# A minibinder against an MqsA family antitoxin

The binder covers a surface of strands, neighbouring loops and one helix face, where aromatic and aliphatic side chains lie among acidic ones. This surface belongs to a type II toxin-antitoxin system MqsA family antitoxin from the Nitrospinae/Tectomicrobia group. All structures and binding effects described here are computed, not measured.

Target sequence: MERCYFCNGKLFPRKVDHLYSWKEQVFLIKGLDAEVCEQCGEEYLGADILEHIDSVMAKGREVKEFVYIPVLSAN

Starting binder, 92 residues: SKAARIARLIANAEEQMRNIDEVMARKEDEETYLRSLERVLAEARKTMTASEQLEMLGEVFAEGGLSREEKLLIQLQQIKVILKRRIERLRQ

Folding the sequences together gives this model.
Amino acid sequence: MERCYFCNGKLFPRKVDHLYSWKEQVFLIKGLDAEVCEQCGEEYLGADILEHIDSVMAKGREVKEFVYIPVLSAN
Amino acid sequence: SKAARIARLIANAEEQMRNIDEVMARKEDEETYLRSLERVLAEARKTMTASEQLEMLGEVFAEGGLSREEKLLIQLQQIKVILKRRIERLRQ
Repeated sequence: MERCYFCNGKLFPRKVDHLYSWKEQVFLIKGLDAEVCEQCGEEYLGADILEHIDSVMAKGREVKEFVYIPVLSAN
Repeated sequence: SKAARIARLIANAEEQMRNIDEVMARKEDEETYLRSLERVLAEARKTMTASEQLEMLGEVFAEGGLSREEKLLIQLQQIKVILKRRIERLRQ
């Protein structure tokens, strides 16, 4: 993909971090190879990275560190 | 123009949803059916953002023990949810 699907801006490679929800658990996946639109900032992951995430989750995960996420009430 | 781009994105999303419905409803031999689901899924993924793709994976993994067909159908249904949300947002 050479152009952003939404705004047709140029894409360039960047490492990005994403929160990922699985079975009511939230994981921070750091350093994903992505393409990022220079115009709107939208991010795209390739099929290879998605297959890698699928494999890691299926085989079990080695957790390197934990992050602290505060819980807030809407009330 | 911005208006023309929005109209094209909406039309594209509507066509993708029709294609998903068509392939899911069309029963052929098992191999042909699974390949059709995979092809439509692969084309749809090209229009999904990182956040949308991760949302789709979360749904598949949450249902552990799924067959190849079941994983494909769940992902295609989630894509329809994503496309409906996209259309709603674009029409605002």

Each mutant is made from, and compared with, the best design so far, called the incumbent.

## The target's strands and aromatic loop

What does p.Leu9Tyr/p.Ala50Arg/p.Phe61Val do to the starting binder?

The modelled interface deteriorates sharply, leaving no reliable placement. Originally, binder Leu9 touches target Tyr5 and Phe6, Ala50 nestles against target His18, Glu43 and Leu45, and Phe61 meets target Trp22 and Asp54. Arginine may crowd the alanine's site, but its effect is not isolated.

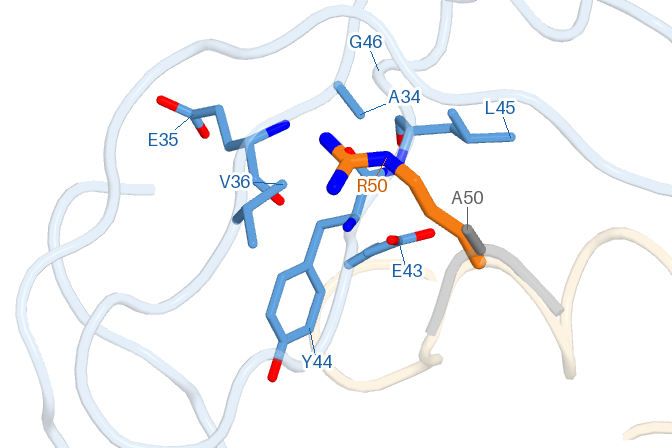
Binder p.Ala50Arg is overlaid on the earlier pose near target Glu43, Tyr44 and Leu45, with the old side chain gray, the new orange and the target blue. Dashes in these pictures mark polar contacts in a single prediction; the description keeps to bonds found in a majority of the models.

How does p.Asn12Ile/p.Arg86Tyr fare?

It is predicted to weaken binding greatly, and no dependable pose emerges. In the incumbent, binder Asn12 grazes target Tyr5 and Arg86 rests against target Phe6, so either substitution could disturb the hold on this loop.

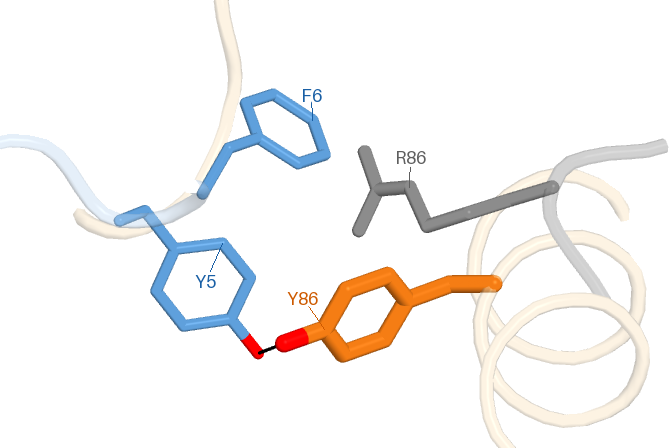
Binder p.Arg86Tyr appears beside target Tyr5 and Phe6.

What follows from p.Ala50Trp/p.Leu54Thr/p.Leu57Met in helix 3?

The modelled interface deteriorates. Binder Trp50 gains a hydrogen bond to target His18, but Thr54 loses the leucine's contacts with target His18 and Leu45, and binder Met57 hardly reaches the surface. The pose shifts, and the new contacts apparently fail to repay the lost leucine packing.

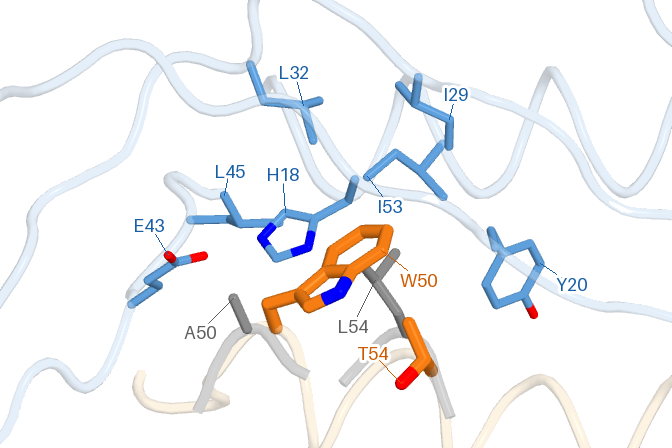
Binder p.Ala50Trp/p.Leu54Thr is shown with target His18, Tyr20, Leu45 and Ile53.

And p.Leu9Phe/p.Met48Gln/p.Ala50Phe?

Predicted binding is much weaker, with no trustworthy pose. Binder Met48 only brushes target Tyr44 beforehand, so bulky rings at the more engaged positions 9 and 50 are likelier causes.

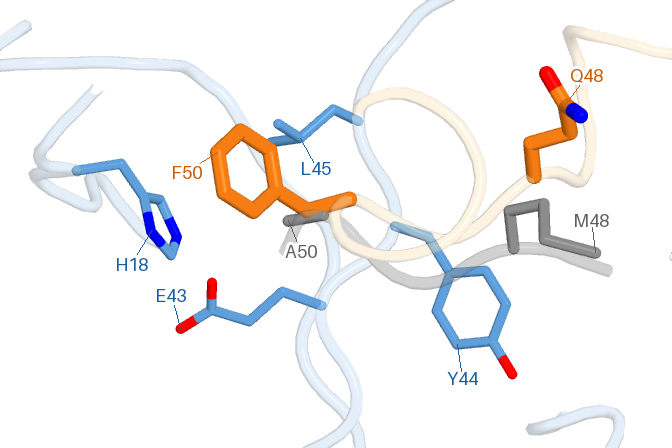
Binder p.Met48Gln/p.Ala50Phe is drawn with target His18, Glu43, Tyr44 and Leu45.

What does p.Leu9Asp do alone?

The modelled interface deteriorates severely, and the binder's placement becomes uncertain. A short, charged side chain probably cannot replace leucine's nonpolar contact with the rings of target Tyr5 and Phe6.

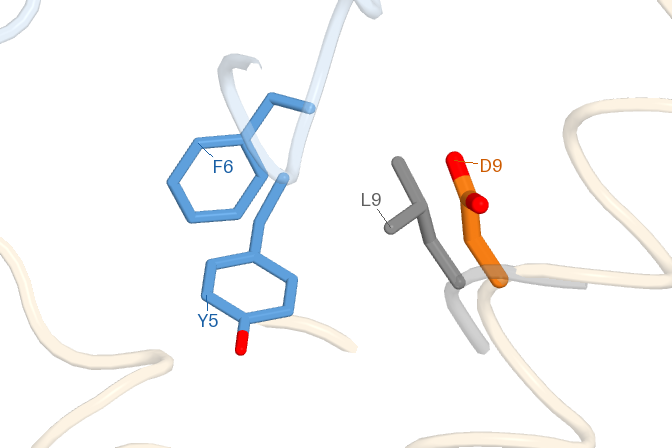
Binder p.Leu9Asp appears with target Tyr5 and Phe6.

How does p.Arg5Lys/p.Asn12Gln/p.Leu54Tyr compare?

This mutant is predicted to weaken binding markedly and has no reliable pose. In the incumbent, Arg5 hydrogen-bonds to the backbone of target Phe6, and Leu54 fits among target His18, Tyr20 and Leu45. Tyrosine may be too large there, though any of the substitutions could contribute.

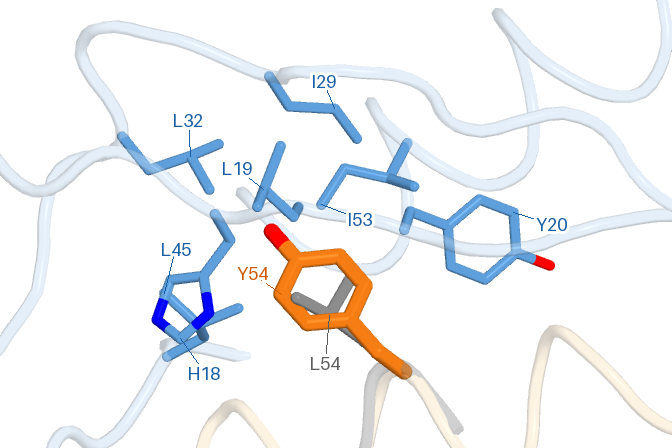
Binder p.Leu54Tyr is shown among target His18, Tyr20 and Leu45.

## The target's helix and the binder's periphery

What happens with p.Leu9Ile/p.Phe61Ser/p.Gln78Met?

The modelled interface improves, and this mutant becomes the incumbent. Binder Ile9 keeps contact with target Tyr5 and Phe6. Ser61 trades phenylalanine's packing and its backbone bond to target Trp22 for a hydrogen bond to target Asp54, a natural partner for a hydroxyl. Binder Met78 makes no lasting contact, and no single substitution can be credited.

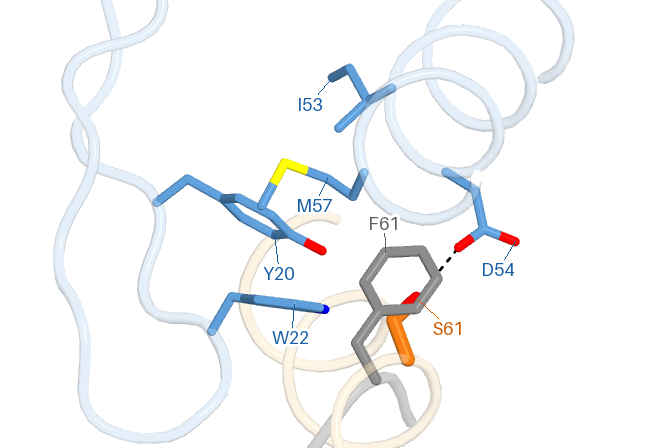
Binder p.Phe61Ser appears near target Tyr20, Trp22 and Asp54.

What about p.Glu15Ala/p.Arg45Lys, in helices 1 and 2?

The pair is predicted to strengthen binding and is carried forward. Neither position consistently touches the target, before or after. Binder Leu54 gains contact with target Leu50, but no direct contact explains the result.

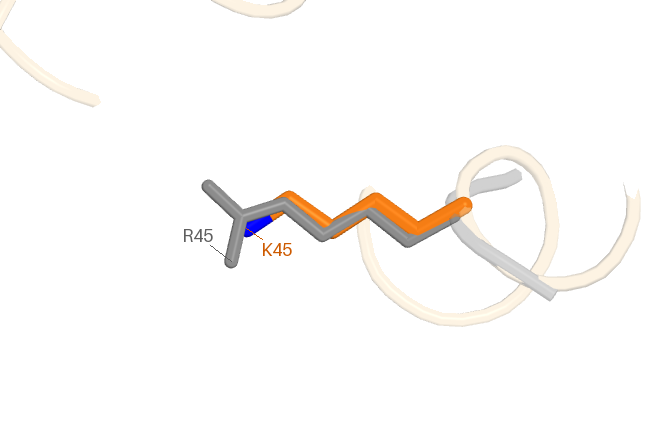
Binder p.Arg45Lys is shown with no target residue close enough to draw.

## The aromatic loop and the patch around target Trp22

Where does p.Ile9Leu/p.Thr49Ser/p.Ser61Ala lead?

The modelled interface deteriorates greatly. Binder positions 9 and 49 both let go of target Phe6, while Ala61 lacks the hydroxyl with which the incumbent's serine can bond to target Asp54 and, by now, Trp22. These losses seem to outweigh gains that include a salt bridge from binder Arg89 to target Glu42.

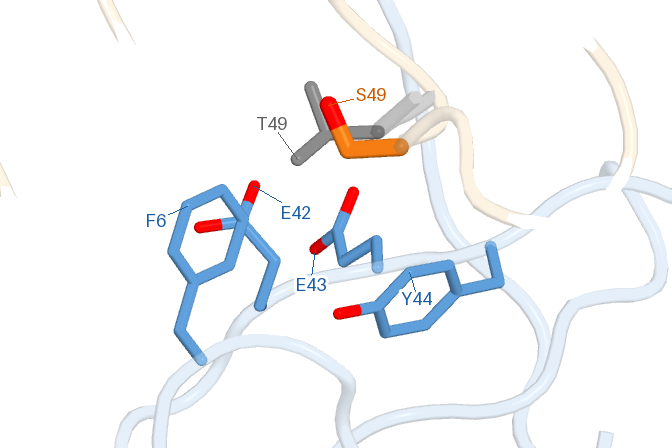
Binder p.Thr49Ser is drawn with target Phe6 and Glu42.

What is the effect of p.Ile9Leu/p.Ile82Phe?

Predicted binding weakens. Binder Leu9 keeps target Tyr5 but loses Phe6, and Ser61 loses its bond to target Trp22. Position 82 has no stable target contact with either side chain, which points toward position 9 without proving it responsible.

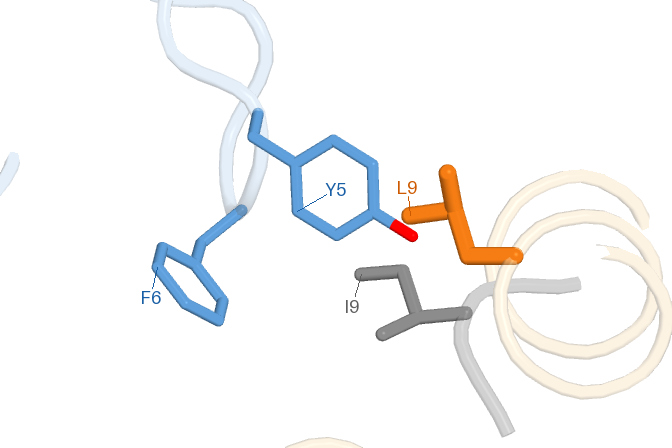
Binder p.Ile9Leu appears beside target Tyr5 and Phe6.

How does the design respond to p.Asn12Leu/p.Leu57Phe/p.Gly58Phe?

Its modelled interface deteriorates, although binder Phe58 reaches target Tyr20, Trp22, Phe27 and Ile29. Phe57 loses target Tyr20 and Leu50, Leu12 cannot keep the asparagine's current hydrogen bond to target Tyr5, and binder Ser61 loses its hydrogen bonds. The added aromatic bulk may displace a better fit.

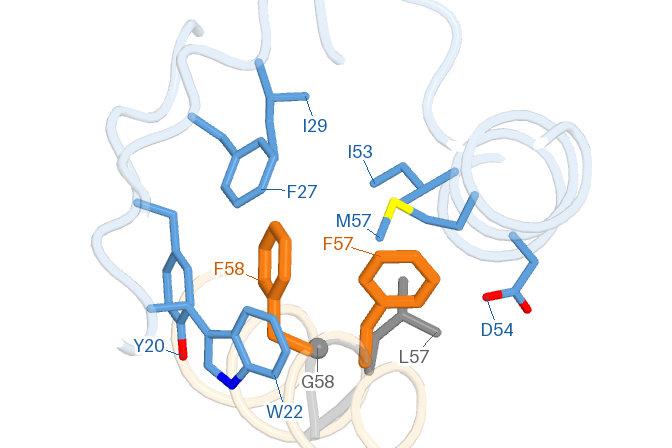
Binder p.Leu57Phe/p.Gly58Phe is shown with target Tyr20, Trp22, Phe27 and Asp54.

What comes of p.Ile9Leu/p.Ala62Glu?

The combination is predicted to weaken binding. Here binder Leu9 retains both target rings, while Glu62 stays against target Lys23 and adds a hydrogen bond to the backbone of target Glu24. Binder Ser61 loses its bond to target Trp22, but the contacts offer no clear explanation.

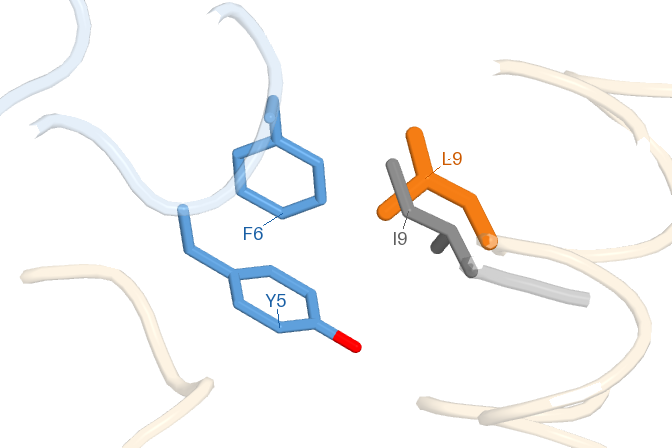
Binder p.Ile9Leu is drawn with target Tyr5 and Phe6.

What does p.Thr49Gln do in the loop before helix 3?

The modelled interface deteriorates. Binder Gln49 keeps target Glu42 but loses Phe6, as serine does, suggesting that threonine's branched shape suits that ring. Binder Ala50 and Leu54 also lose some packing, although Gln53 gains a bond to the backbone of target Leu45.

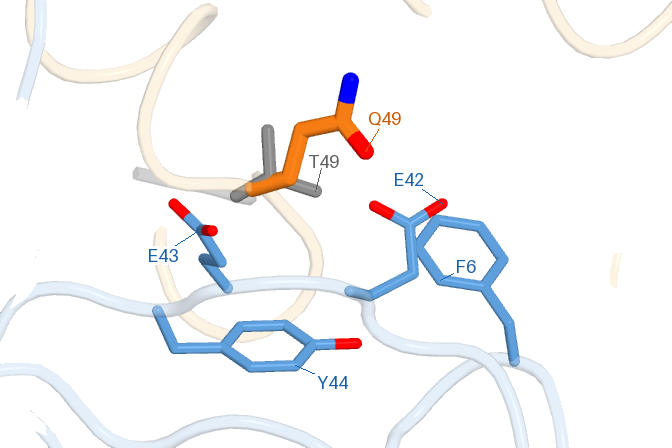
Binder p.Thr49Gln appears with target Phe6, Glu42 and Tyr44.

## The periphery and the face of helix 3

How does p.Glu69Lys in helix 4 fare?

It is predicted to strengthen binding and joins the incumbent. Neither side chain steadily touches the target, so contacts do not explain the gain; longer-range attraction to the target's acidic residues is one possibility. Binder Ser61 loses its bond to target Trp22 here too, suggesting that bond is dispensable.

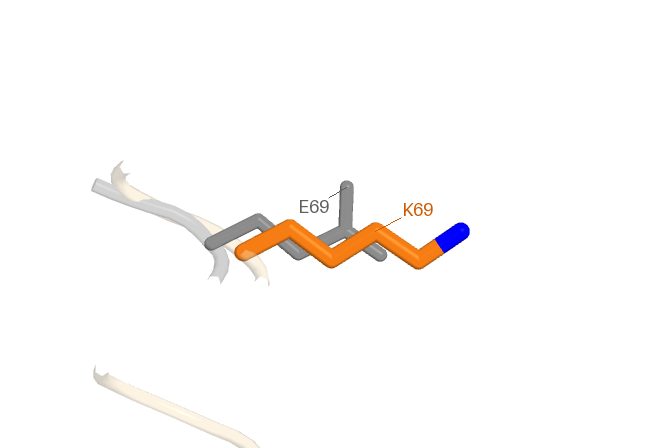
Binder p.Glu69Lys is shown with no target residue near enough to draw.

And p.Arg5Gln in helix 1?

Predicted binding is essentially unchanged, and the incumbent stays. Binder Arg5 lies against target Cys7, whereas glutamine only skims that loop, so the arginine's contact probably contributes little.

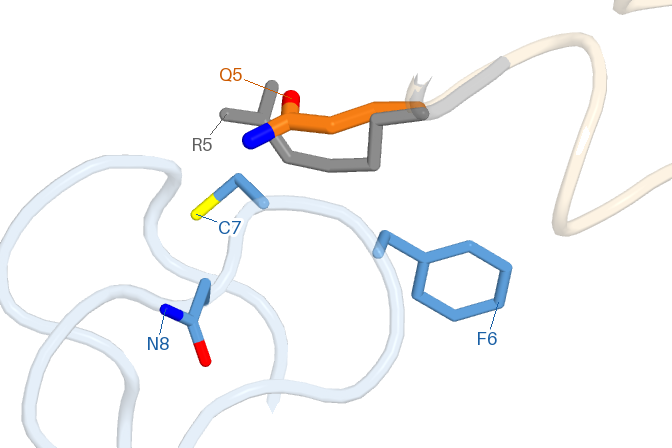
Binder p.Arg5Gln appears near target Phe6, Cys7 and Asn8.

What results from p.Leu57Trp?

The modelled interface deteriorates. Tryptophan hydrogen-bonds to the backbone of target Leu50 and reaches Glu51, but gives up target Tyr20 and Ile53. Leucine seems better shaped to span the target's strand and helix.

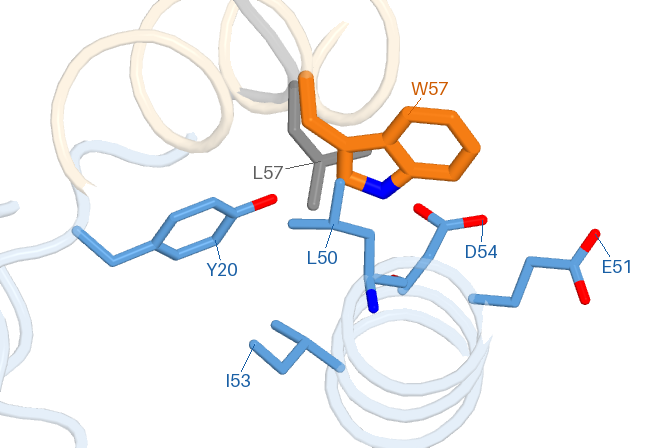
Binder p.Leu57Trp is drawn with target Tyr20, Leu50, Glu51 and Ile53.

## The whole interface

The best design carries p.Leu9Ile/p.Glu15Ala/p.Arg45Lys/p.Phe61Ser/p.Glu69Lys/p.Gln78Met. Its interface is confidently modelled and greatly improved over the start.

Final sequence: SKAARIARIIANAEAQMRNIDEVMARKEDEETYLRSLERVLAEAKKTMTASEQLEMLGEVSAEGGLSRKEKLLIQLQMIKVILKRRIERLRQ

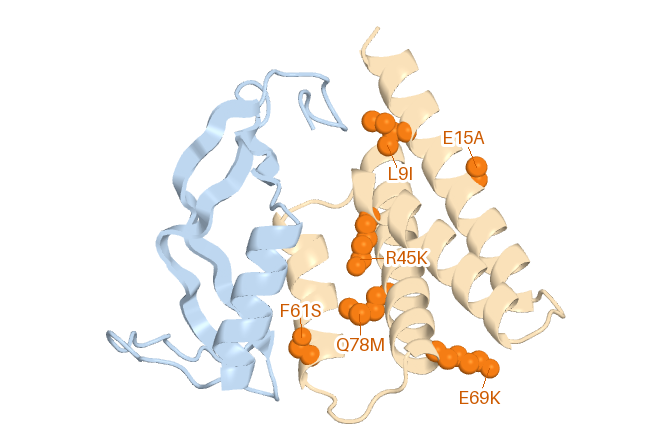
The final complex shows the target in pale blue, the binder in pale orange and the substituted side chains as orange spheres.

The predictions favor modest side chains against target Tyr5 and Phe6: isoleucine at binder position 9 and threonine at 49, supported by binder Thr47 and Arg86. Along helix 3, they favor a small Ala50, whose backbone bonds to that of target Glu43, leucines at 54 and 57 against target Tyr20 and Leu50, and a hydroxyl at 61 for target Asp54. Away from the contact surface, lysine is preferred to glutamate at 69.

They argue most directly against aspartate at 9, glutamine at 49 and tryptophan at 57. Bulky residues at 50 and aromatic rings at 9, 54 or 58 also look best avoided, although that evidence comes only from combined substitutions.